# Minibinder variants against succinate dehydrogenase assembly factor 3

The target is mitochondrial succinate dehydrogenase assembly factor 3 from Emericella nidulans.

Target sequence: SNMGSAASLSEALALLPPIPLYRRILRVHRKKLDPEMRILGDSYVKSEFRAHRGTENPLHIIGFLTEWQLYAQKLEGDSWIGEKLDQGKLDKMSDQQLGQLYELMQTIQNKDGKGEGEGESEK

Starting minibinder sequence: EDEDEDEGERPEIMEILVKLSISFYKAAIQVGKDAIEETRADDDGSLTPEQKKAIIARLKKFIAENTKDLKEIIAENQ

Structure prediction before any mutation:
């Protein structure tokens, strides 16, 4: 299935922890957004992190952080170093090995359908 | 004039980030453990013994790193 591109094992293994991720988001706002948009974007990311203050469900946490990491990557990929973006995403494990692991796990799990897939928060 | 955002002096946002980090490390540990079980089960027999060993070793390292990070962030933040 193609719908609900849920956070895969590969994406989970490549996620930044929240503190470095939050700092990355603020940095990309400073580098890529005009001052008015920067103020708005900073306010929104702070509000979203506050809204998830008590979240302990692993799938919700992974999904939330995955969305923000993808957001940061999209803002970075236009005028910064795209290949370095890919390298940062792979700090913990090579993307190729993670991809192999993901495919093996997904093959095994497909017998039950999808179990992950907390889509993004609605706007 | 009040743009002085001192990240180290914003306890509300740091408290939120710490709580999320604890939850993130716990989630990563659980993902790693589940992946080890799936690798051992290898229901369709697609992995050689060497592949299983390599995958499990990497997952154990991933778990150990996240466990260390979890312990450190708890110790620094009570």
């Amino acid at each position: 299935s193609n719908m609900g591109s849920a956070a895969s094992l590969s994406e989970a293994l490549a996620l930044l922890p929240p503190i470095p991720l939050y700092r990355r988001i603020l940095r990309v706002h400073r580098k890529k957004l005009d001052p008015e948009m920067r103020i708005l974007g900073d306010s929104y990311v702070k509000s979203e992190f506050r809204a998830h203050r008590g979240t302990e469900n692993p799938l919700h946490i992974i999904g939330f952080l995955t969305e923000w990491q993808l957001y940061a990557q999209k803002l970075e990929g236009d005028s910064w170093i795209g290949e370095k973006l890919d390298q940062g995403k792979l700090d913990k494990m090579s993307d190729q090995q993670l991809g192999q692991l993901y495919e093996l796990m997904q093959t095994i799990q497909n017998k039950d359908g999808k179990g992950e897939g907390e889509g993004e928060s609605e706007k | 004039e009040d743009e002085d955002e001192d990240e180290g002096e914003r306890p509300e946002i740091m408290e939120i980030l710490v709580k999320l980090s604890i939850s993130f490390y716990k989630a990563a540990i659980q993902v790693g453990k589940d992946a080890i079980e799936e690798t051992r089960a290898d229901d369709d027999g697609s992995l050689t013994p060497e592949q299983k060993k390599a995958i499990i070793a990497r997952l154990k390292k991933f778990i150990a790193e996240n466990t260390k990070d979890l312990k450190e962030i708890i110790a620094e933040n009570q």

Every structure and binding verdict here comes from a computed prediction, not a measurement.

## Trial 1: F24M/V31R

The predicted verdict on F24M/V31R is detrimental, so the starting design stays. Binder Phe24, in the first helix, lies against target Leu15, Leu16, Pro17, Pro18 and Leu65, whereas methionine keeps only Leu15 and Pro17. Binder Val31 touches target Leu9, but arginine reaches target Leu104 and Thr107 instead as the binder shifts. Lost hydrophobic packing at either position could explain the decline.

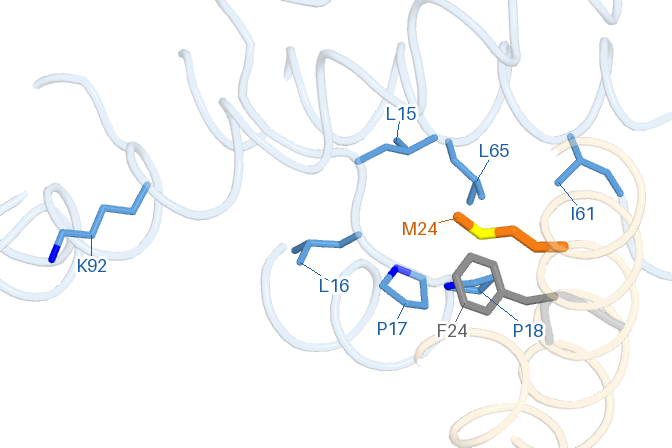
F24M, with the old side chain in gray, the new in orange, and target residues including Leu15, Pro17, Pro18 and Leu65 in blue. These views use one predicted model apiece and draw its polar contacts as dashes; only those that persist from model to model count as bonds in the text.

## Trial 2: L17Y/L59W

L17Y/L59W seems strongly unfavorable to predicted binding and is dropped. Binder Leu17 sits among target Pro18, Ile19, Tyr22 and Phe49, while binder Leu59, in the second helix, has no consistent partner. The variant cannot be placed reliably on the target. Tyrosine may be too large or polar for that hydrophobic site, though the tryptophan could also be responsible.

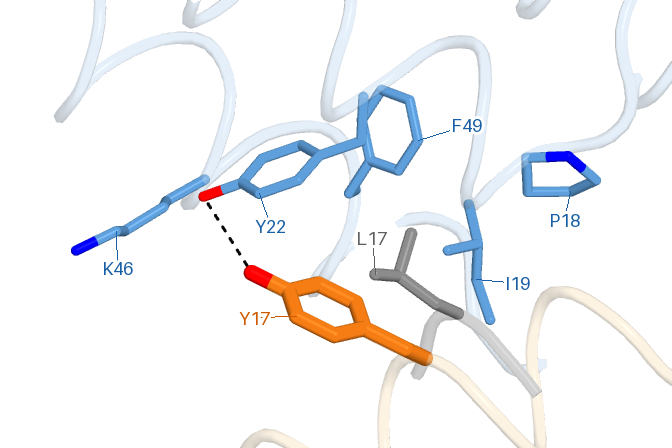
L17Y with target Pro18, Ile19, Tyr22, Lys46 and Phe49.

## Trial 3: L20Y/F62M

With L20Y/F62M, predicted binding weakens, and the starting design stands. Binder Leu20 contacts target Pro18, Phe49 and His52, and binder Phe62 rests on target Leu13. The variant has no dependable binding arrangement, so its contacts cannot show which replacement does the harm.

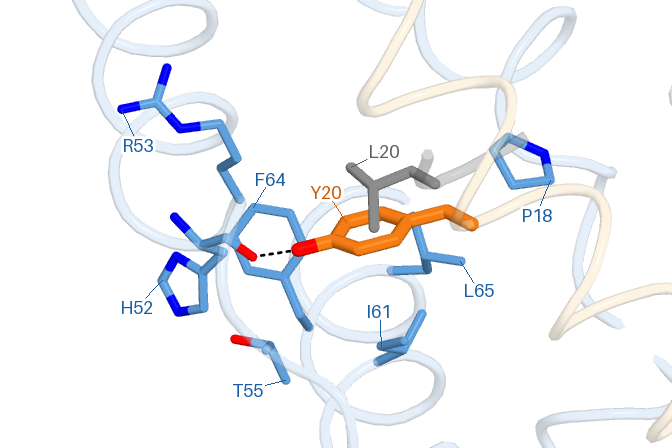
L20Y with target residues including Pro18, His52, Arg53 and Ile61.

## Trial 4: L17V/R58N

The L17V/R58N variant is computed to be detrimental and is set aside. Its position on the target is uncertain. Since binder Arg58 has no lasting contact to lose, one plausible reading is that valine is too short to fill the place of binder Leu17 against target Tyr22 and Phe49.

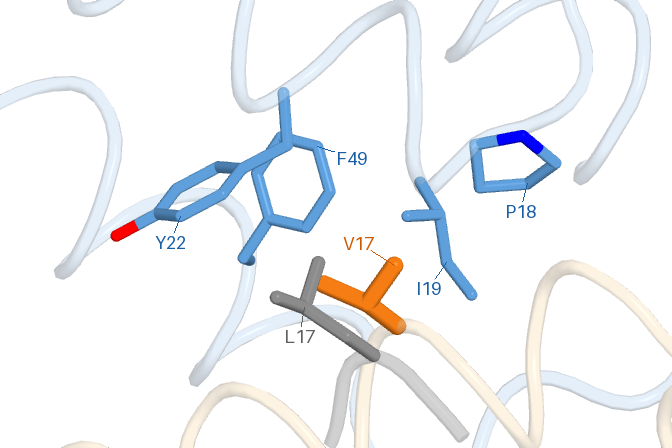
L17V with target Pro18, Ile19, Tyr22 and Phe49.

## Trial 5: L20K/A35W

Placed in the starting design, L20K/A35W appears unfavorable to modelled binding and is not kept. Again, no reliable placement emerges. Lysine puts a charge where binder Leu20 meets target Pro18 and Phe49, and tryptophan adds bulk where binder Ala35 only grazes target Leu9. Either could disrupt the fit.

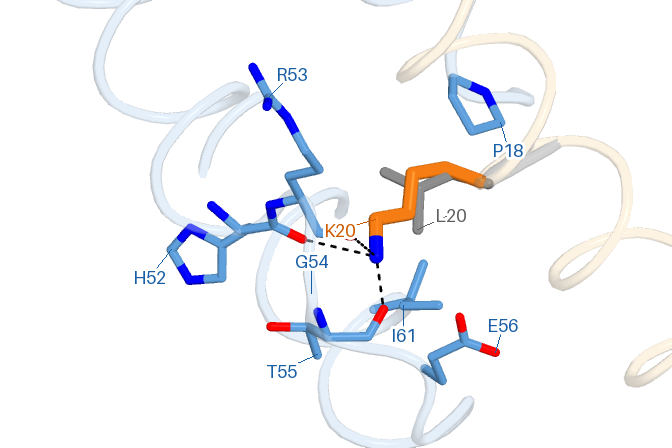
L20K, with the old binder laid onto the new pose, near target Pro18, His52, Arg53 and Glu56.

## Trial 6: R58Y/F62I

With R58Y/F62I, predicted binding holds steady, and neither replacement is carried forward. Binder Tyr58 gains packing against target Leu9 and Leu101, while binder position 62 gives up target Leu13 and just brushes Ala6. The binder shifts, exchanging polar contacts elsewhere, so gains and losses may cancel.

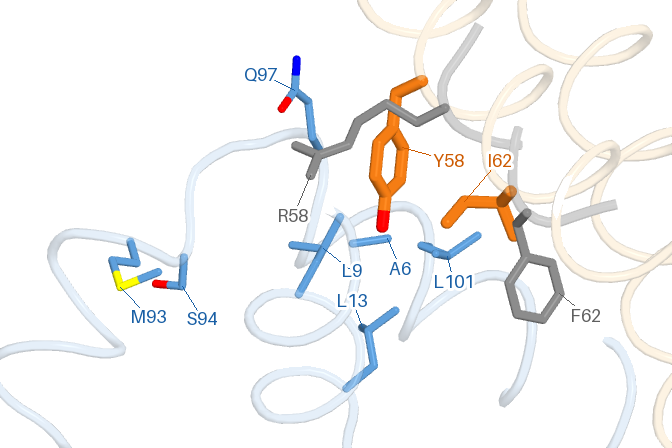
R58Y/F62I with target residues including Ala6, Leu9, Leu13 and Leu101.

## Trial 7: L20I/V31I

The prediction for L20I/V31I is strongly beneficial, making this the best design so far. Binder Ile20 keeps target Pro18, Phe49 and His52 and adds Arg53 and Ile61. Binder Ile31 keeps target Leu9 and adds Ser8 and Ile62. Elsewhere, binder Phe24 reaches target Ile62 and binder Glu38 hydrogen-bonds to target Ser5, although binder Glu15 loses its salt bridge to target Arg53.

Moving a branch at one position and adding a carbon at the other probably improves the fit while keeping both hydrophobic. Their contributions cannot be separated.

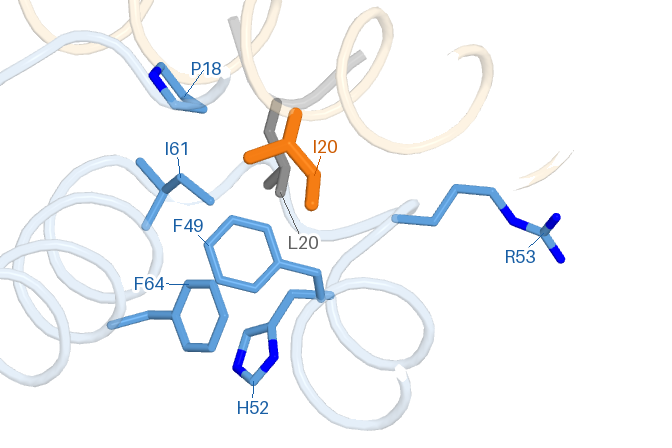
L20I with target Pro18, Phe49, His52, Arg53, Ile61 and Phe64.

## Trial 8: E9I/Q51D

In the best design so far, E9I/Q51D seems inconsequential for predicted binding and is left out. Neither position had a regular partner; now binder Ile9 meets target Tyr22 and binder Asp51 meets target Leu101. The binder also moves, losing the salt bridge from its Glu12 to target Arg50, which may offset the additions.

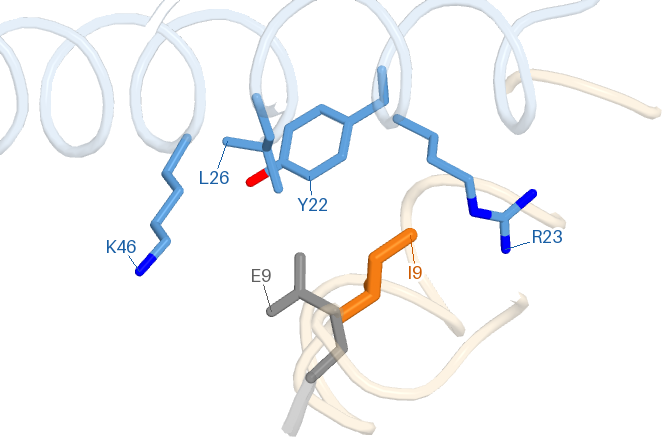
E9I with target Tyr22, Arg23, Leu26 and Lys46.

## Trial 9: D6E/R10D

With D6E/R10D, predicted binding improves, and both replacements are kept. They lie in the binder's N-terminal loop, where Arg10 held a positive charge near target Lys46. The binder shifts, but neither new residue forms a persistent contact. Relief of charge repulsion is the likeliest explanation, though the pair does not isolate it.

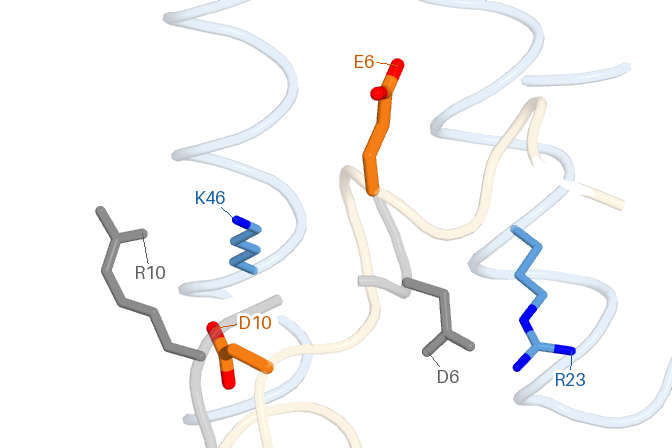
D6E/R10D with target Arg23 and Lys46.

## Trial 10: E6D/E15A

The computed verdict on E6D/E15A is inconsequential, so the binder retains Glu6 and Glu15. Binder Asp6, unlike the glutamate, forms a salt bridge with target Arg27 and a backbone hydrogen bond to target Arg23. Binder position 15 has no stable partner before or after. Other loop salt bridges come and go, suggesting that these pairings are interchangeable.

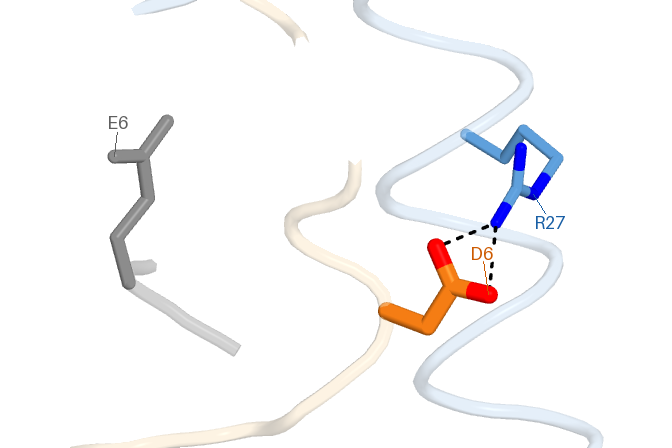
E6D, with the old binder laid onto the new pose, beside target Arg27.

## Trial 11: I13M/A35V

I13M/A35V appears to make little difference to expected binding and is not adopted. Binder Met13 touches target Tyr22 and Lys46, just as isoleucine does. Binder Val35 turns alanine's glancing contact with target Leu9 into packing against Ser5 and Leu9. Both positions seem to tolerate a modest hydrophobic change.

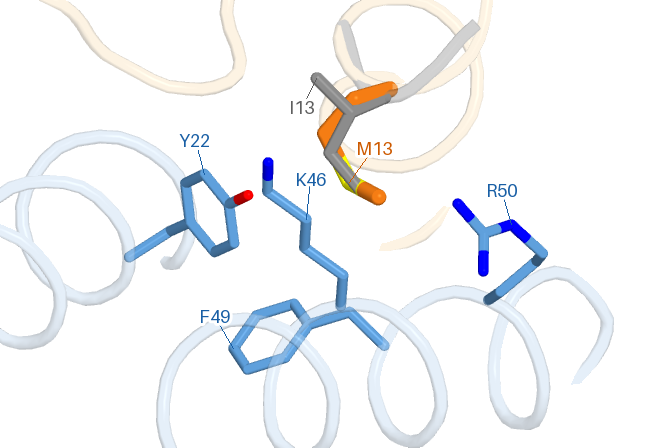
I13M with target Tyr22, Lys46, Phe49 and Arg50.

## Trial 12: K19D/S23N

With K19D/S23N, modelled binding improves slightly, giving a new best design so far. Binder Lys19 sat beside the similarly charged target Arg53, whereas aspartate forms a salt bridge with it. Binder Asn23 preserves serine's hydrogen bond to the backbone of target Thr55, adds one to the backbone of Arg53 and touches Glu56. Both replacements plausibly suit this polar target loop, and either could supply the small gain.

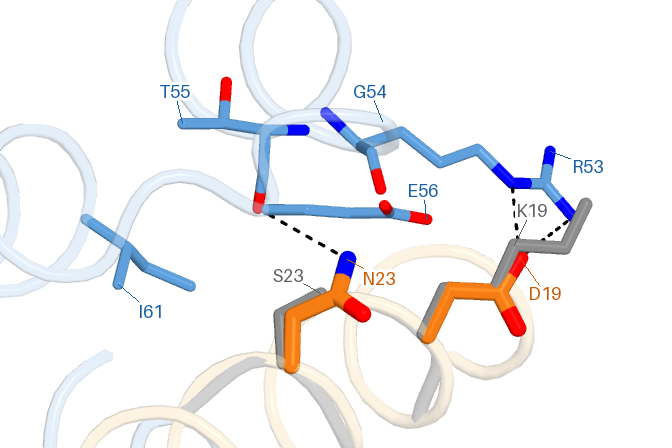
K19D/S23N with target Arg53, Gly54, Thr55, Glu56 and Ile61.

## Trial 13: A35Y/E38N

A35Y/E38N is predicted to be detrimental and is discarded. Binder Tyr35 reaches much further than alanine, hydrogen-bonding to target Gln109 and the backbone of Ser5 and Ala6, and touching Leu9 and Met105. Binder Asn38 loses glutamate's hydrogen bond to target Ser5. The binder shifts, parting its Ile31 from target Ile62 and its Leu59 from target Leu9. The new contacts may come at the cost of more useful packing.

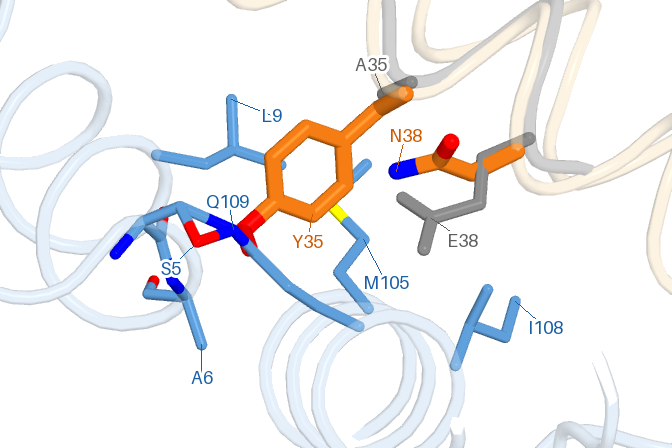
A35Y/E38N, with the old binder laid onto the new pose, near target Ser5, Ala6, Leu9 and Gln109.

## Trial 14: D19Y/A27L

D19Y/A27L seems highly unfavorable to computed binding and is not retained. Binder Tyr19 gains a hydrogen bond to target Glu56, but target Arg53 loses its salt bridges to binder positions 19 and 15. Binder Leu27 extends alanine's contact with target Pro58 to Ile61 and Ile62, while binder Ile16 leaves target Phe49. Lost charge pairing, crowding at position 27 or both may be responsible.

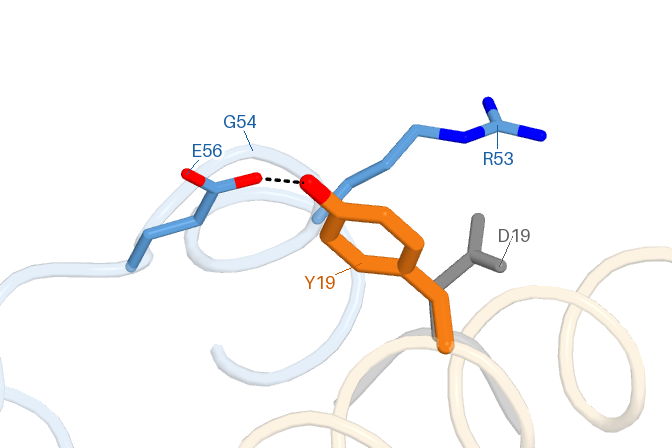
D19Y with target Arg53, Gly54 and Glu56.

## Trial 15: E7G/I16V

With E7G/I16V, expected binding is about level, and the best design so far stays. Binder Gly7 gives up glutamate's contact with target Arg23, while binder Val16 still reaches target Phe49, Arg50 and Arg53. The loop contact appears dispensable, and the smaller branched side chain adequate.

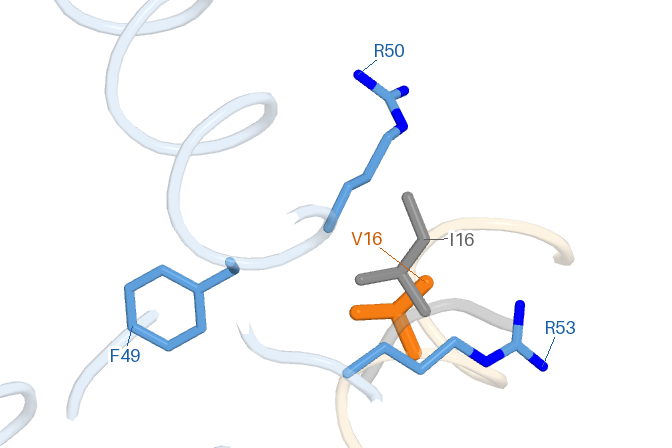
I16V with target Phe49, Arg50 and Arg53.

## Trial 16: I16L/A27I

The predicted verdict on I16L/A27I is strongly detrimental, and the pair is rejected. Binder Leu16 has the same partners as isoleucine, and binder Ile27 adds target Ile62 to Pro58, so these contacts alone do not explain the drop. However, the binder shifts, and its Ile20 loses target Phe49. As in trial 14, a larger residue 27 may unseat the helix, although neither trial tests it alone.

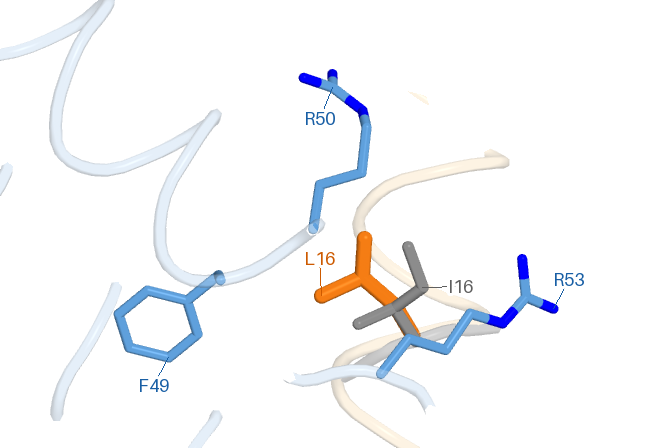
I16L, with the old binder laid onto the new pose, beside target Phe49, Arg50 and Arg53.

## The best design overall

The trial 12 design ranks highest, with far better predicted binding than the start and a confidently modelled interface. It carries D6E/R10D/K19D/L20I/S23N/V31I.

Final sequence: EDEDEEEGEDPEIMEILVDISINFYKAAIQIGKDAIEETRADDDGSLTPEQKKAIIARLKKFIAENTKDLKEIIAENQ

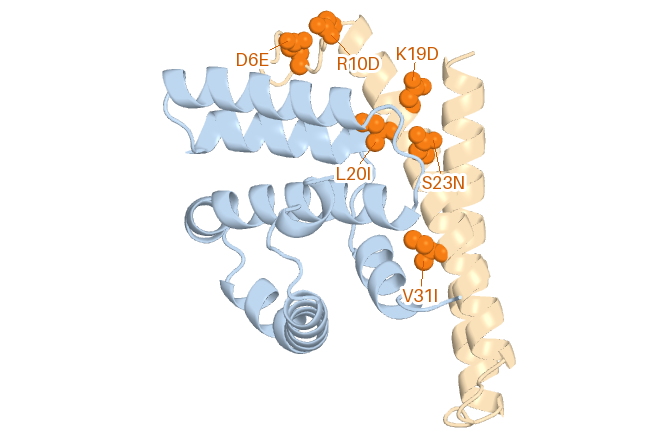
The whole final complex, with the target pale blue, the binder pale orange and side chains that differ from the start as orange spheres.

## What this target wants from a binder

The predictions favor a closely fitted hydrophobic face on the binder's first helix. It carries leucine at 17 against target Ile19, Tyr22 and Phe49, isoleucine at 20 against target Pro18, Phe49 and His52, phenylalanine at 24 over target Pro17, Pro18 and Leu65, and isoleucine at 31 between target Leu9 and Ile62. Binder position 13 accepts isoleucine or methionine, and 16 isoleucine or valine. From the second helix, binder Leu59 and Phe62 add packing around target Leu9.

Around that face, the predictions favor acidic residues at binder positions 10 and 19, facing target Lys46 and Arg53, and a hydrogen-bonding side chain such as asparagine at 23 for the target's loop backbone.

They argue against positive charges at binder positions 10, 19, 20 and 31, tyrosine at 17, 19 or 20, smaller side chains at 17 or 24, bulk at 27 and aromatics at 35. Each caution is an inference from paired replacements, and extra contacts alone do not promise better predicted binding.